The target, a peptidase S24/S26A/S26B/S26C domain-containing protein from an Acidobacteriota bacterium: MTESIDATTMIIDLLGRGHAVRFRAAGDSMHPLVRDNDYLHVEPAAKLRIRRGDVVLTLAPRGLTAHRVMNWDDATLVTRGDNQRLHDTPVVRAHVLGVVTHAERNGSRRRVRRATLTLALRRAYARACLLLGAITSCFFGF

The starting binder, a 64-residue minibinder: MEKYSARREDGRLILTSPDGETYPLPLSEAVEDGPDRFVWYDPEARLAAIFDLSTGELTVEQVA

The site on the target combines a helix bearing Ala7, Met10, Ile11 and Leu14, a strand from Val21 to Ala25, and a patch around Leu64. The binder lays its last strand alongside the target's and sets its sheet against the helix. Nothing here is measured: every structure and outcome is computed. Each candidate is compared with the reference, the best design so far.

## Candidate 1

Should p.Thr59Gln bind worse than the reference? Yes, far worse by prediction. Thr59, in the binder's last strand, hydrogen-bonds to target Arg22 and rests against it and Tyr39. With glutamine no reliable pose emerges, so new contacts cannot be read. Threonine's short, branched side chain favors strands and may steady this edge.

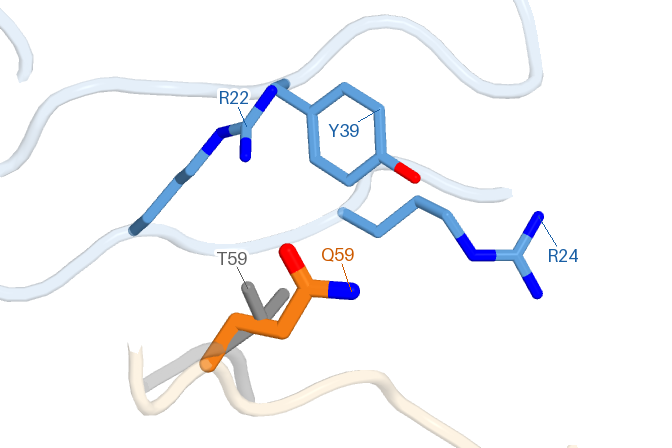
p.Thr59Gln near target Arg22, Arg24 and Tyr39, with the old side chain gray, the new one orange and target residues blue. These views use one predicted model apiece and draw its polar contacts as dashes; the text goes by what most predictions agree on, which may be fewer bonds.

## Candidate 2

Is there any binding penalty from p.Ala49Val? None; the prediction is a bonus. Ala49, on the binder's sheet, touches target Ala7 and Met10. Valine keeps both and reaches Ile5, as does binder Trp40. The larger side chain probably fills spare room against the helix. Val49 joins the reference.

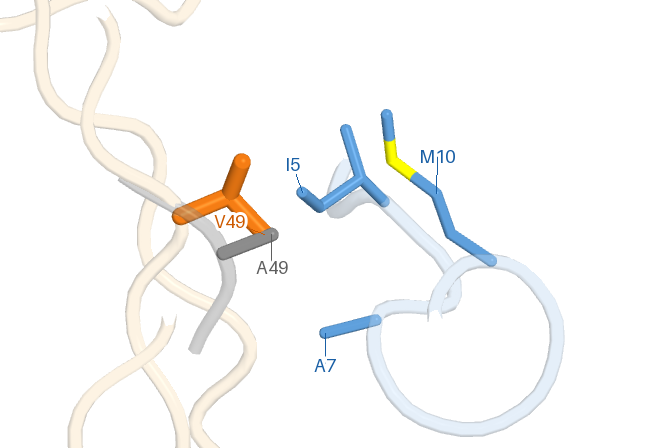
p.Ala49Val with target Ile5, Ala7 and Met10.

## Candidate 3

Can p.Ala45Val out-bind the reference? No, it is predicted to fall short. Ala45, in a binder loop, only grazes target Thr8. Valine meets target Gly63 instead, while binder Glu21 loses its salt bridge to target Arg17. The extra bulk may nudge the binder out of position.

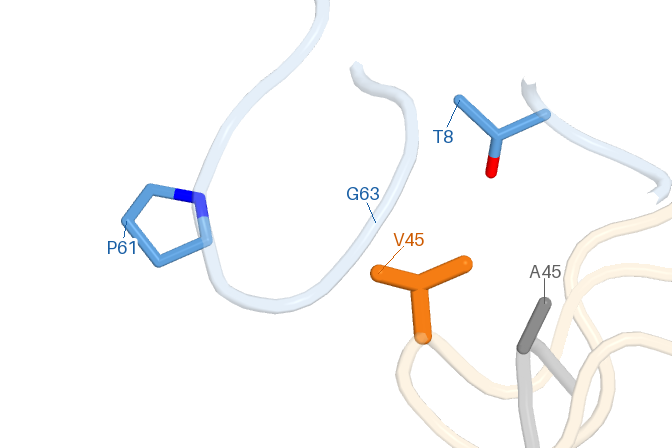
p.Ala45Val with target Thr8, Pro61 and Gly63.

## Candidate 4

Do p.Leu58Phe and p.Gln62Tyr together improve affinity? No, predicted affinity drops sharply. Both sit in the binder's last strand. Phe58 presses on target Met10, Ile11, Leu14 and Val21, where leucine made only glancing contacts. Tyr62 touches target Leu64 but gives up glutamine's contact with Phe23 and hydrogen bond to the Leu64 backbone. More contact need not mean a better fit, though neither substitution can be blamed alone.

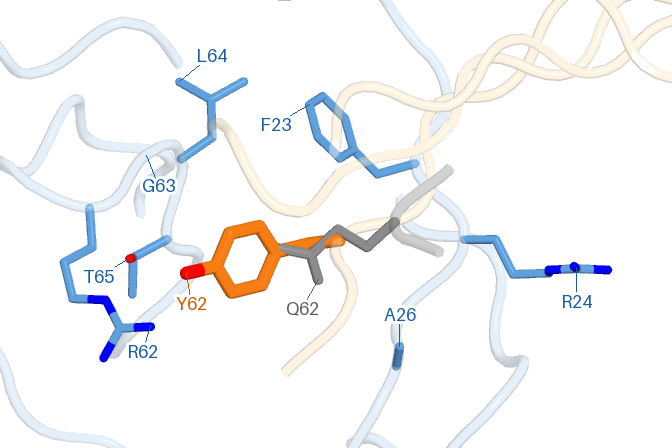
p.Gln62Tyr with target Phe23, Arg24 and Leu64.

## Candidate 5

Should p.Glu61Tyr bind worse than the reference? Yes, it is predicted to. Glu61, in the binder's last strand, forms a salt bridge with target Arg24. Tyrosine still lies against that arginine but cannot pair with its charge, which likely explains the loss.

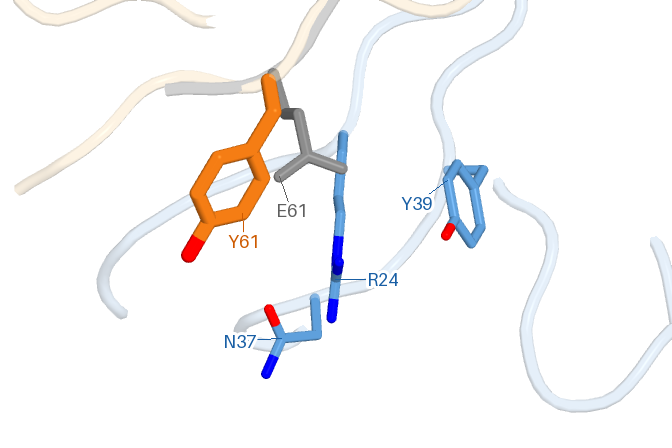
p.Glu61Tyr with target Arg24, Asn37 and Tyr39.

## Candidate 6

Does p.Tyr23His carry a binding penalty? Yes, a penalty is predicted. Tyr23, in the binder's third strand, covers target Met10 and Leu14. Histidine keeps only Leu14, suggesting that a smaller, more polar ring covers this greasy helix face less well.

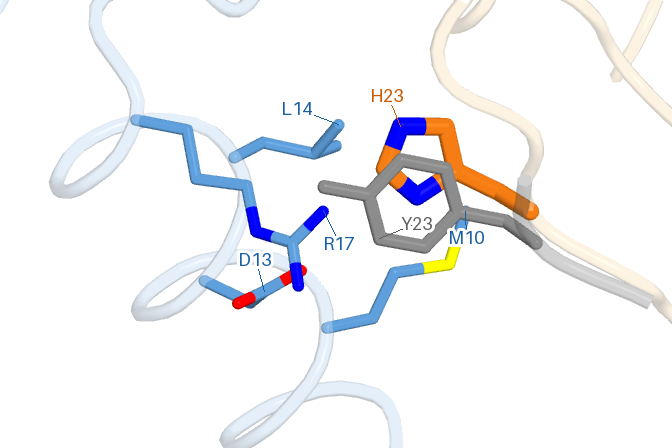
p.Tyr23His with target Met10, Asp13, Leu14 and Arg17.

## Candidate 7

Can p.Leu25Glu out-bind the reference? No, it falls far short in the prediction. Leu25, also in the binder's third strand, brushes target Ile5 and Met10. Glutamate holds no stable contact, and binder Val49 loses target Ile5. A charge is probably costly among these nonpolar groups, however light the original contact.

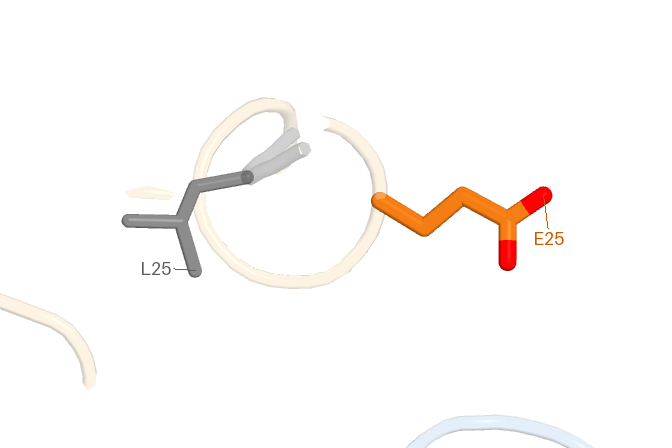
p.Leu25Glu, with the old binder laid onto the new pose and no target residue close enough to draw.

## Candidate 8

Does p.Tyr23Gly improve affinity? No, predicted affinity drops. Removing the binder's ring ends its contacts with target Met10 and Leu14. Binder Thr22 picks up Leu14, but the salt bridge from binder Glu21 to target Arg17 goes. As with histidine, poorer cover of the helix is the likely cost.

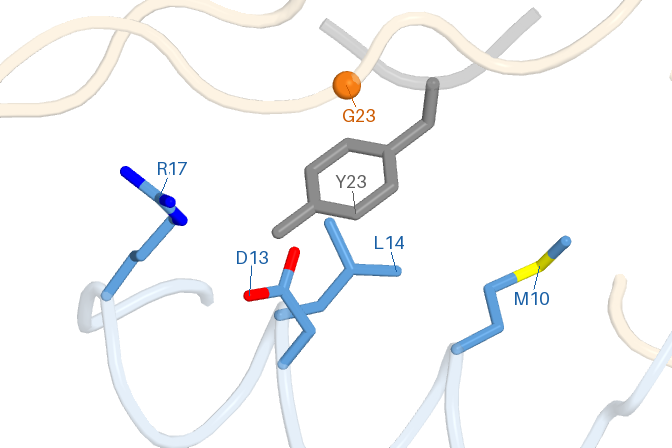
p.Tyr23Gly with target Met10, Asp13, Leu14 and Arg17.

## Candidate 9

Should the pair p.Glu2Asp and p.Gln62Arg bind worse than the reference? Yes, the modelled binding is worse. Asp2, near the binder's amino terminus, keeps glutamate's hold on target His19 and adds a hydrogen bond to the Ala20 backbone. Binder Arg62 keeps the bond to the target's Leu64 backbone but loses Phe23. That loss may matter, but the two effects cannot be separated.

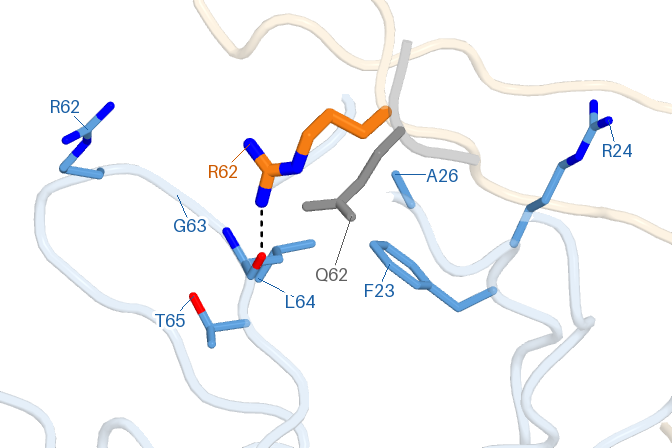
p.Gln62Arg with target Phe23, Arg24 and Leu64.

## Candidate 10

Is there any binding penalty from p.Val49Thr with p.Gln62Phe? None; a large bonus is predicted. Binder Thr49, similar to valine in shape, keeps target Ala7 and trades Ile5 and Met10 for Ile11. Binder Phe62 gives up the hydrogen bond to the target's Leu64 backbone, nestles among Phe23, Leu57 and Leu64, and pairs backbone to backbone with Arg24. A nonpolar ring plausibly suits that cluster, but the credit belongs to the pair. Both join the reference.

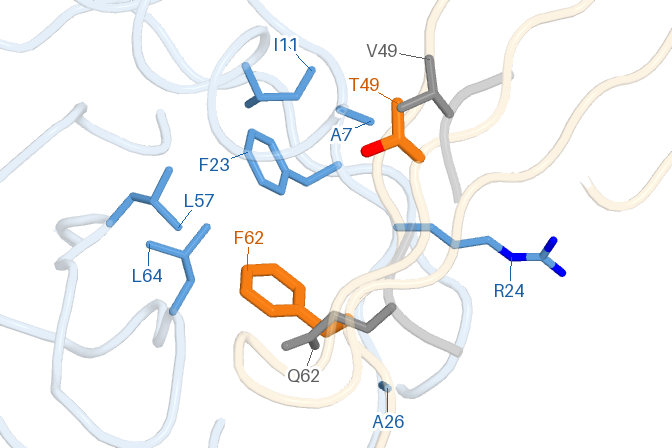
p.Gln62Phe and p.Val49Thr with target Ala7, Ile11, Phe23, Leu57 and Leu64.

## Candidate 11

Can p.Glu2Leu out-bind the reference? No, it is predicted to fall well short. Binder Glu2 hydrogen-bonds to target His19 and the Ala20 backbone. Leucine's side chain cannot, and settles against Ala20, Val21 and Arg22 as the whole pose shifts. Those polar bonds may help fix the binder's position.

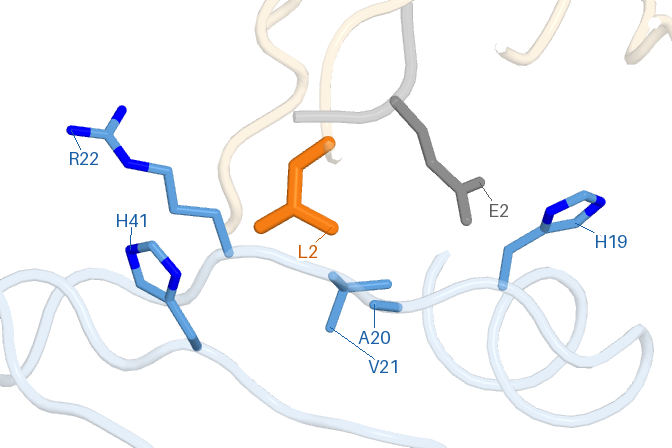
p.Glu2Leu with target His19, Ala20, Val21 and Arg22.

## Candidate 12

Do p.Tyr23His and p.Leu58Val improve affinity? No, predicted affinity drops steeply. In this reference, binder Tyr23 spans target Ile5, Met10, Asp13 and Leu14 and hydrogen-bonds to Asp13, while binder Leu58 meets Met10 and Ile11. With both shortened, no trustworthy pose is found. Histidine alone hurt an earlier reference, but valine's share is unknown.

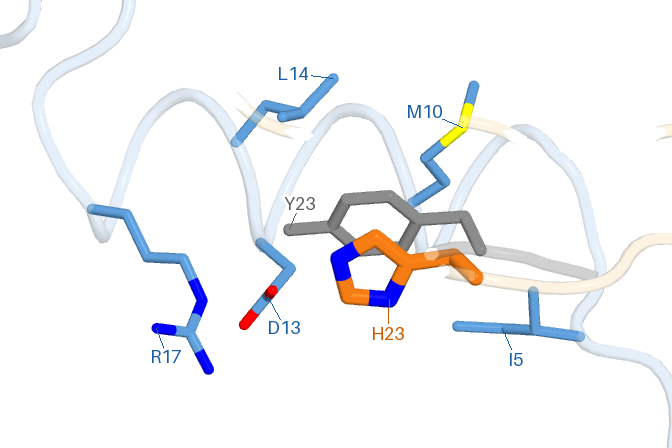
p.Tyr23His, laid onto the earlier design's pose, with target Ile5, Met10, Asp13 and Leu14.

## Candidate 13

Should p.Phe62Tyr bind worse than the reference? Yes, worse by prediction. The binder's ring keeps target Leu64 but leaves Phe23 and Leu57 for Ala26 and Gly63, and the backbone bond with Arg24 is lost. The only addition is a hydroxyl, which the nonpolar cluster probably cannot accommodate.

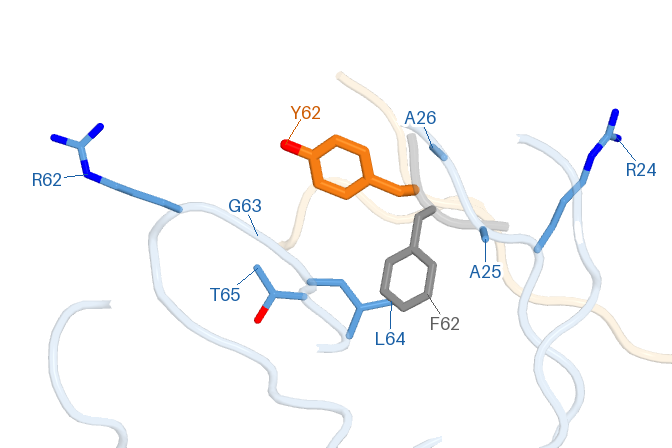
p.Phe62Tyr with target Arg24, Ala26, Gly63 and Leu64.

## Candidate 14

Does p.Leu58Glu bring a binding penalty? Yes, a heavy one is predicted. Binder Leu58 sits against target Met10 and Ile11, and with glutamate the placement becomes uncertain. Burying a charge there would cost it its water without supplying a partner, a likely reason.

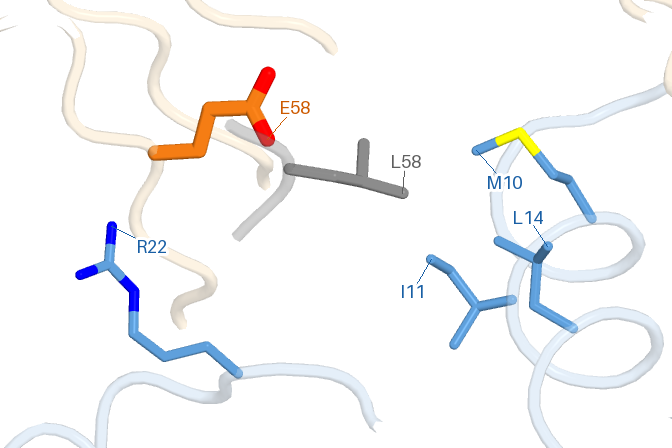
p.Leu58Glu, laid onto the earlier design's pose, with target Met10, Ile11, Leu14 and Arg22.

## Candidate 15

Can p.Leu15Met out-bind the reference? No, the prediction is roughly a tie. Leu15, in the binder's second strand, leans on target Met10, which methionine only skims. Binder Met1 gains contacts while binder Tyr23 and Pro24 lose target Ile5, so the changes may cancel. Leucine stays.

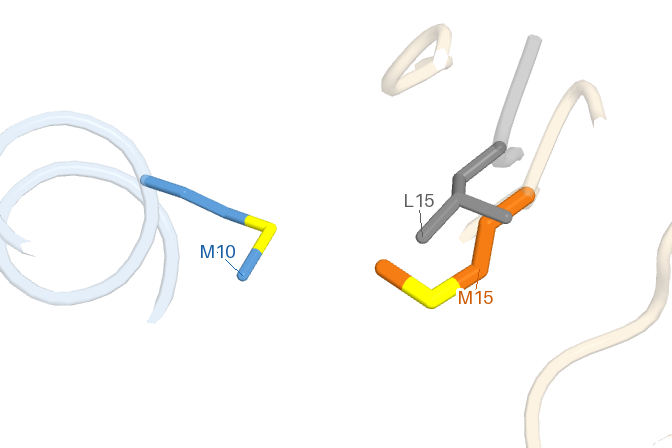
p.Leu15Met with target Met10.

## Candidate 16

Does p.Pro18Ile improve affinity? No, predicted affinity falls a long way. Pro18, in a binder loop, rests on target His19. Isoleucine yields no dependable pose to inspect. Proline restricts the backbone and may hold this loop in shape.

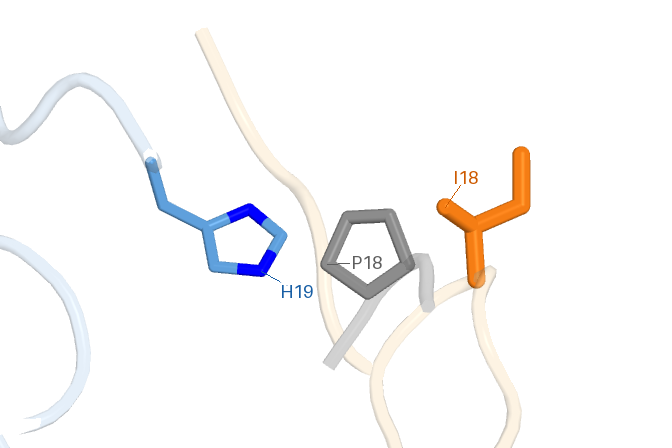
p.Pro18Ile, laid onto the earlier design's pose, with target His19.

## Candidate 17

Should p.Glu2Gln with p.Tyr23Asn bind worse than the reference? Yes, much worse in the model, and the pose is unresolved. The binder loses both the charge beside target His19 and the ring across target Met10 and Leu14. The result fits earlier losses at both positions without separating them.

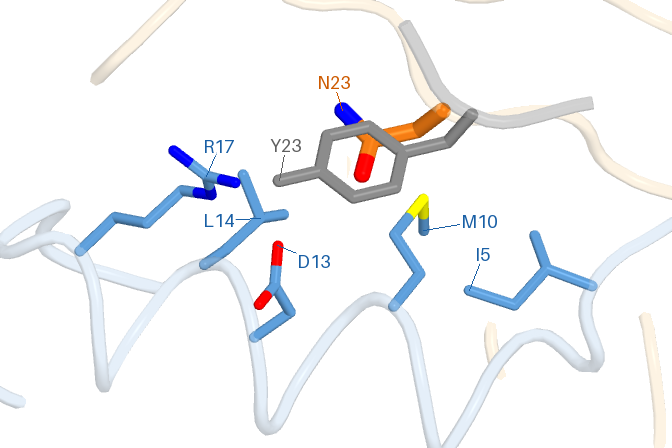
p.Tyr23Asn, laid onto the earlier design's pose, with target Ile5, Met10, Asp13 and Leu14.

## Candidate 18

Is there any binding penalty from p.Pro26Ala? None; a bonus is predicted. Pro26, in the binder's third strand, lies against target Ser4, and alanine hardly reaches it. The contacts do not explain the gain, though removing proline may let the strand relax. Ala26 joins the reference.

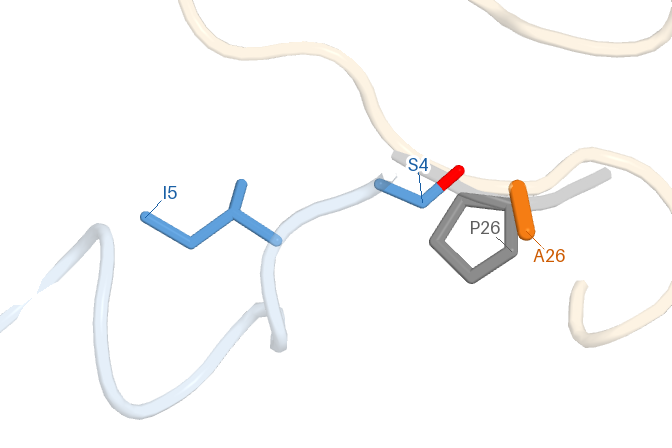
p.Pro26Ala with target Ser4 and Ile5.

## Candidate 19

Can p.Glu44Ile out-bind the reference? No, it is predicted to fall short. Glu44, in a binder loop, just reaches target Arg62, while isoleucine makes no lasting contact. So faint a contact explains little, though an acid may suit an exposed loop near an arginine.

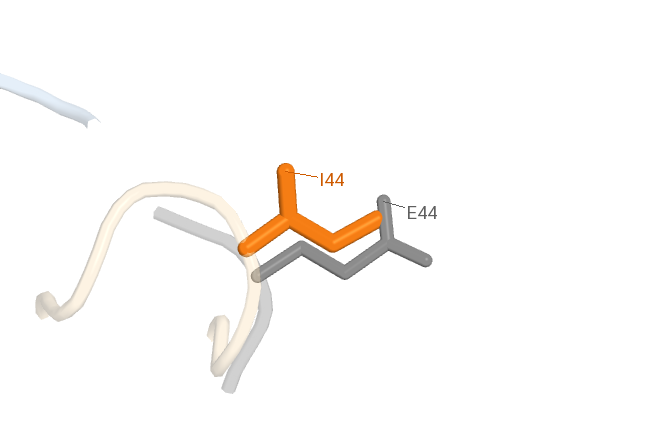
p.Glu44Ile, with no target residue close enough to draw.

## What this target wants

The best design is candidate 18, carrying p.Pro26Ala, p.Val49Thr and p.Gln62Phe. It is predicted to bind far better than the starting binder, with a confidently modelled interface.

Its sequence: MEKYSARREDGRLILTSPDGETYPLALSEAVEDGPDRFVWYDPEARLATIFDLSTGELTVEFVA

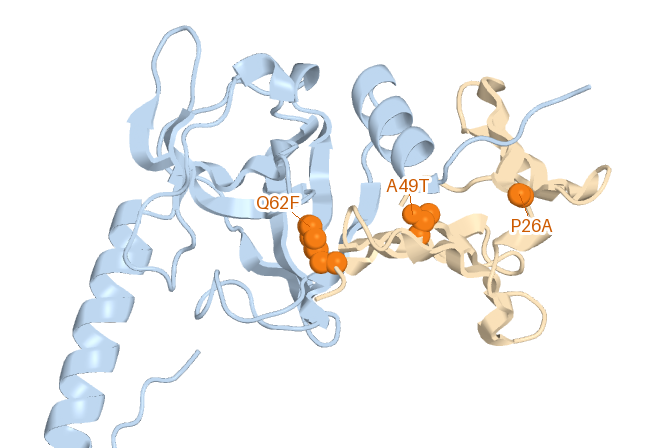
The final complex, with the target pale blue, the binder pale orange and side chains that differ from the start as orange spheres.

The predictions favor close, mostly nonpolar cover of the target's helix: a large aromatic at binder position 23, where tyrosine also bonds to target Asp13, and leucines at 25 and 58. Position 49 does better with valine than alanine, and threonine serves there alongside Phe62.

Along the target's strand, they favor backbone pairing through binder Val60 and Phe62, with Thr59 beside target Arg22 and an acid at 61 facing Arg24. Binder position 62 prefers phenylalanine to tyrosine against target Phe23, Leu57 and Leu64. Around target His19, they favor a hydrogen-bonding side chain such as Glu2, together with Pro18. Proline is a matter of place, since alanine does better at binder position 26.

In the binder, the predictions argue against negative charge at 25 or 58, a smaller side chain at 23, valine at 45, and nonpolar replacements for the acids at 2 and 44.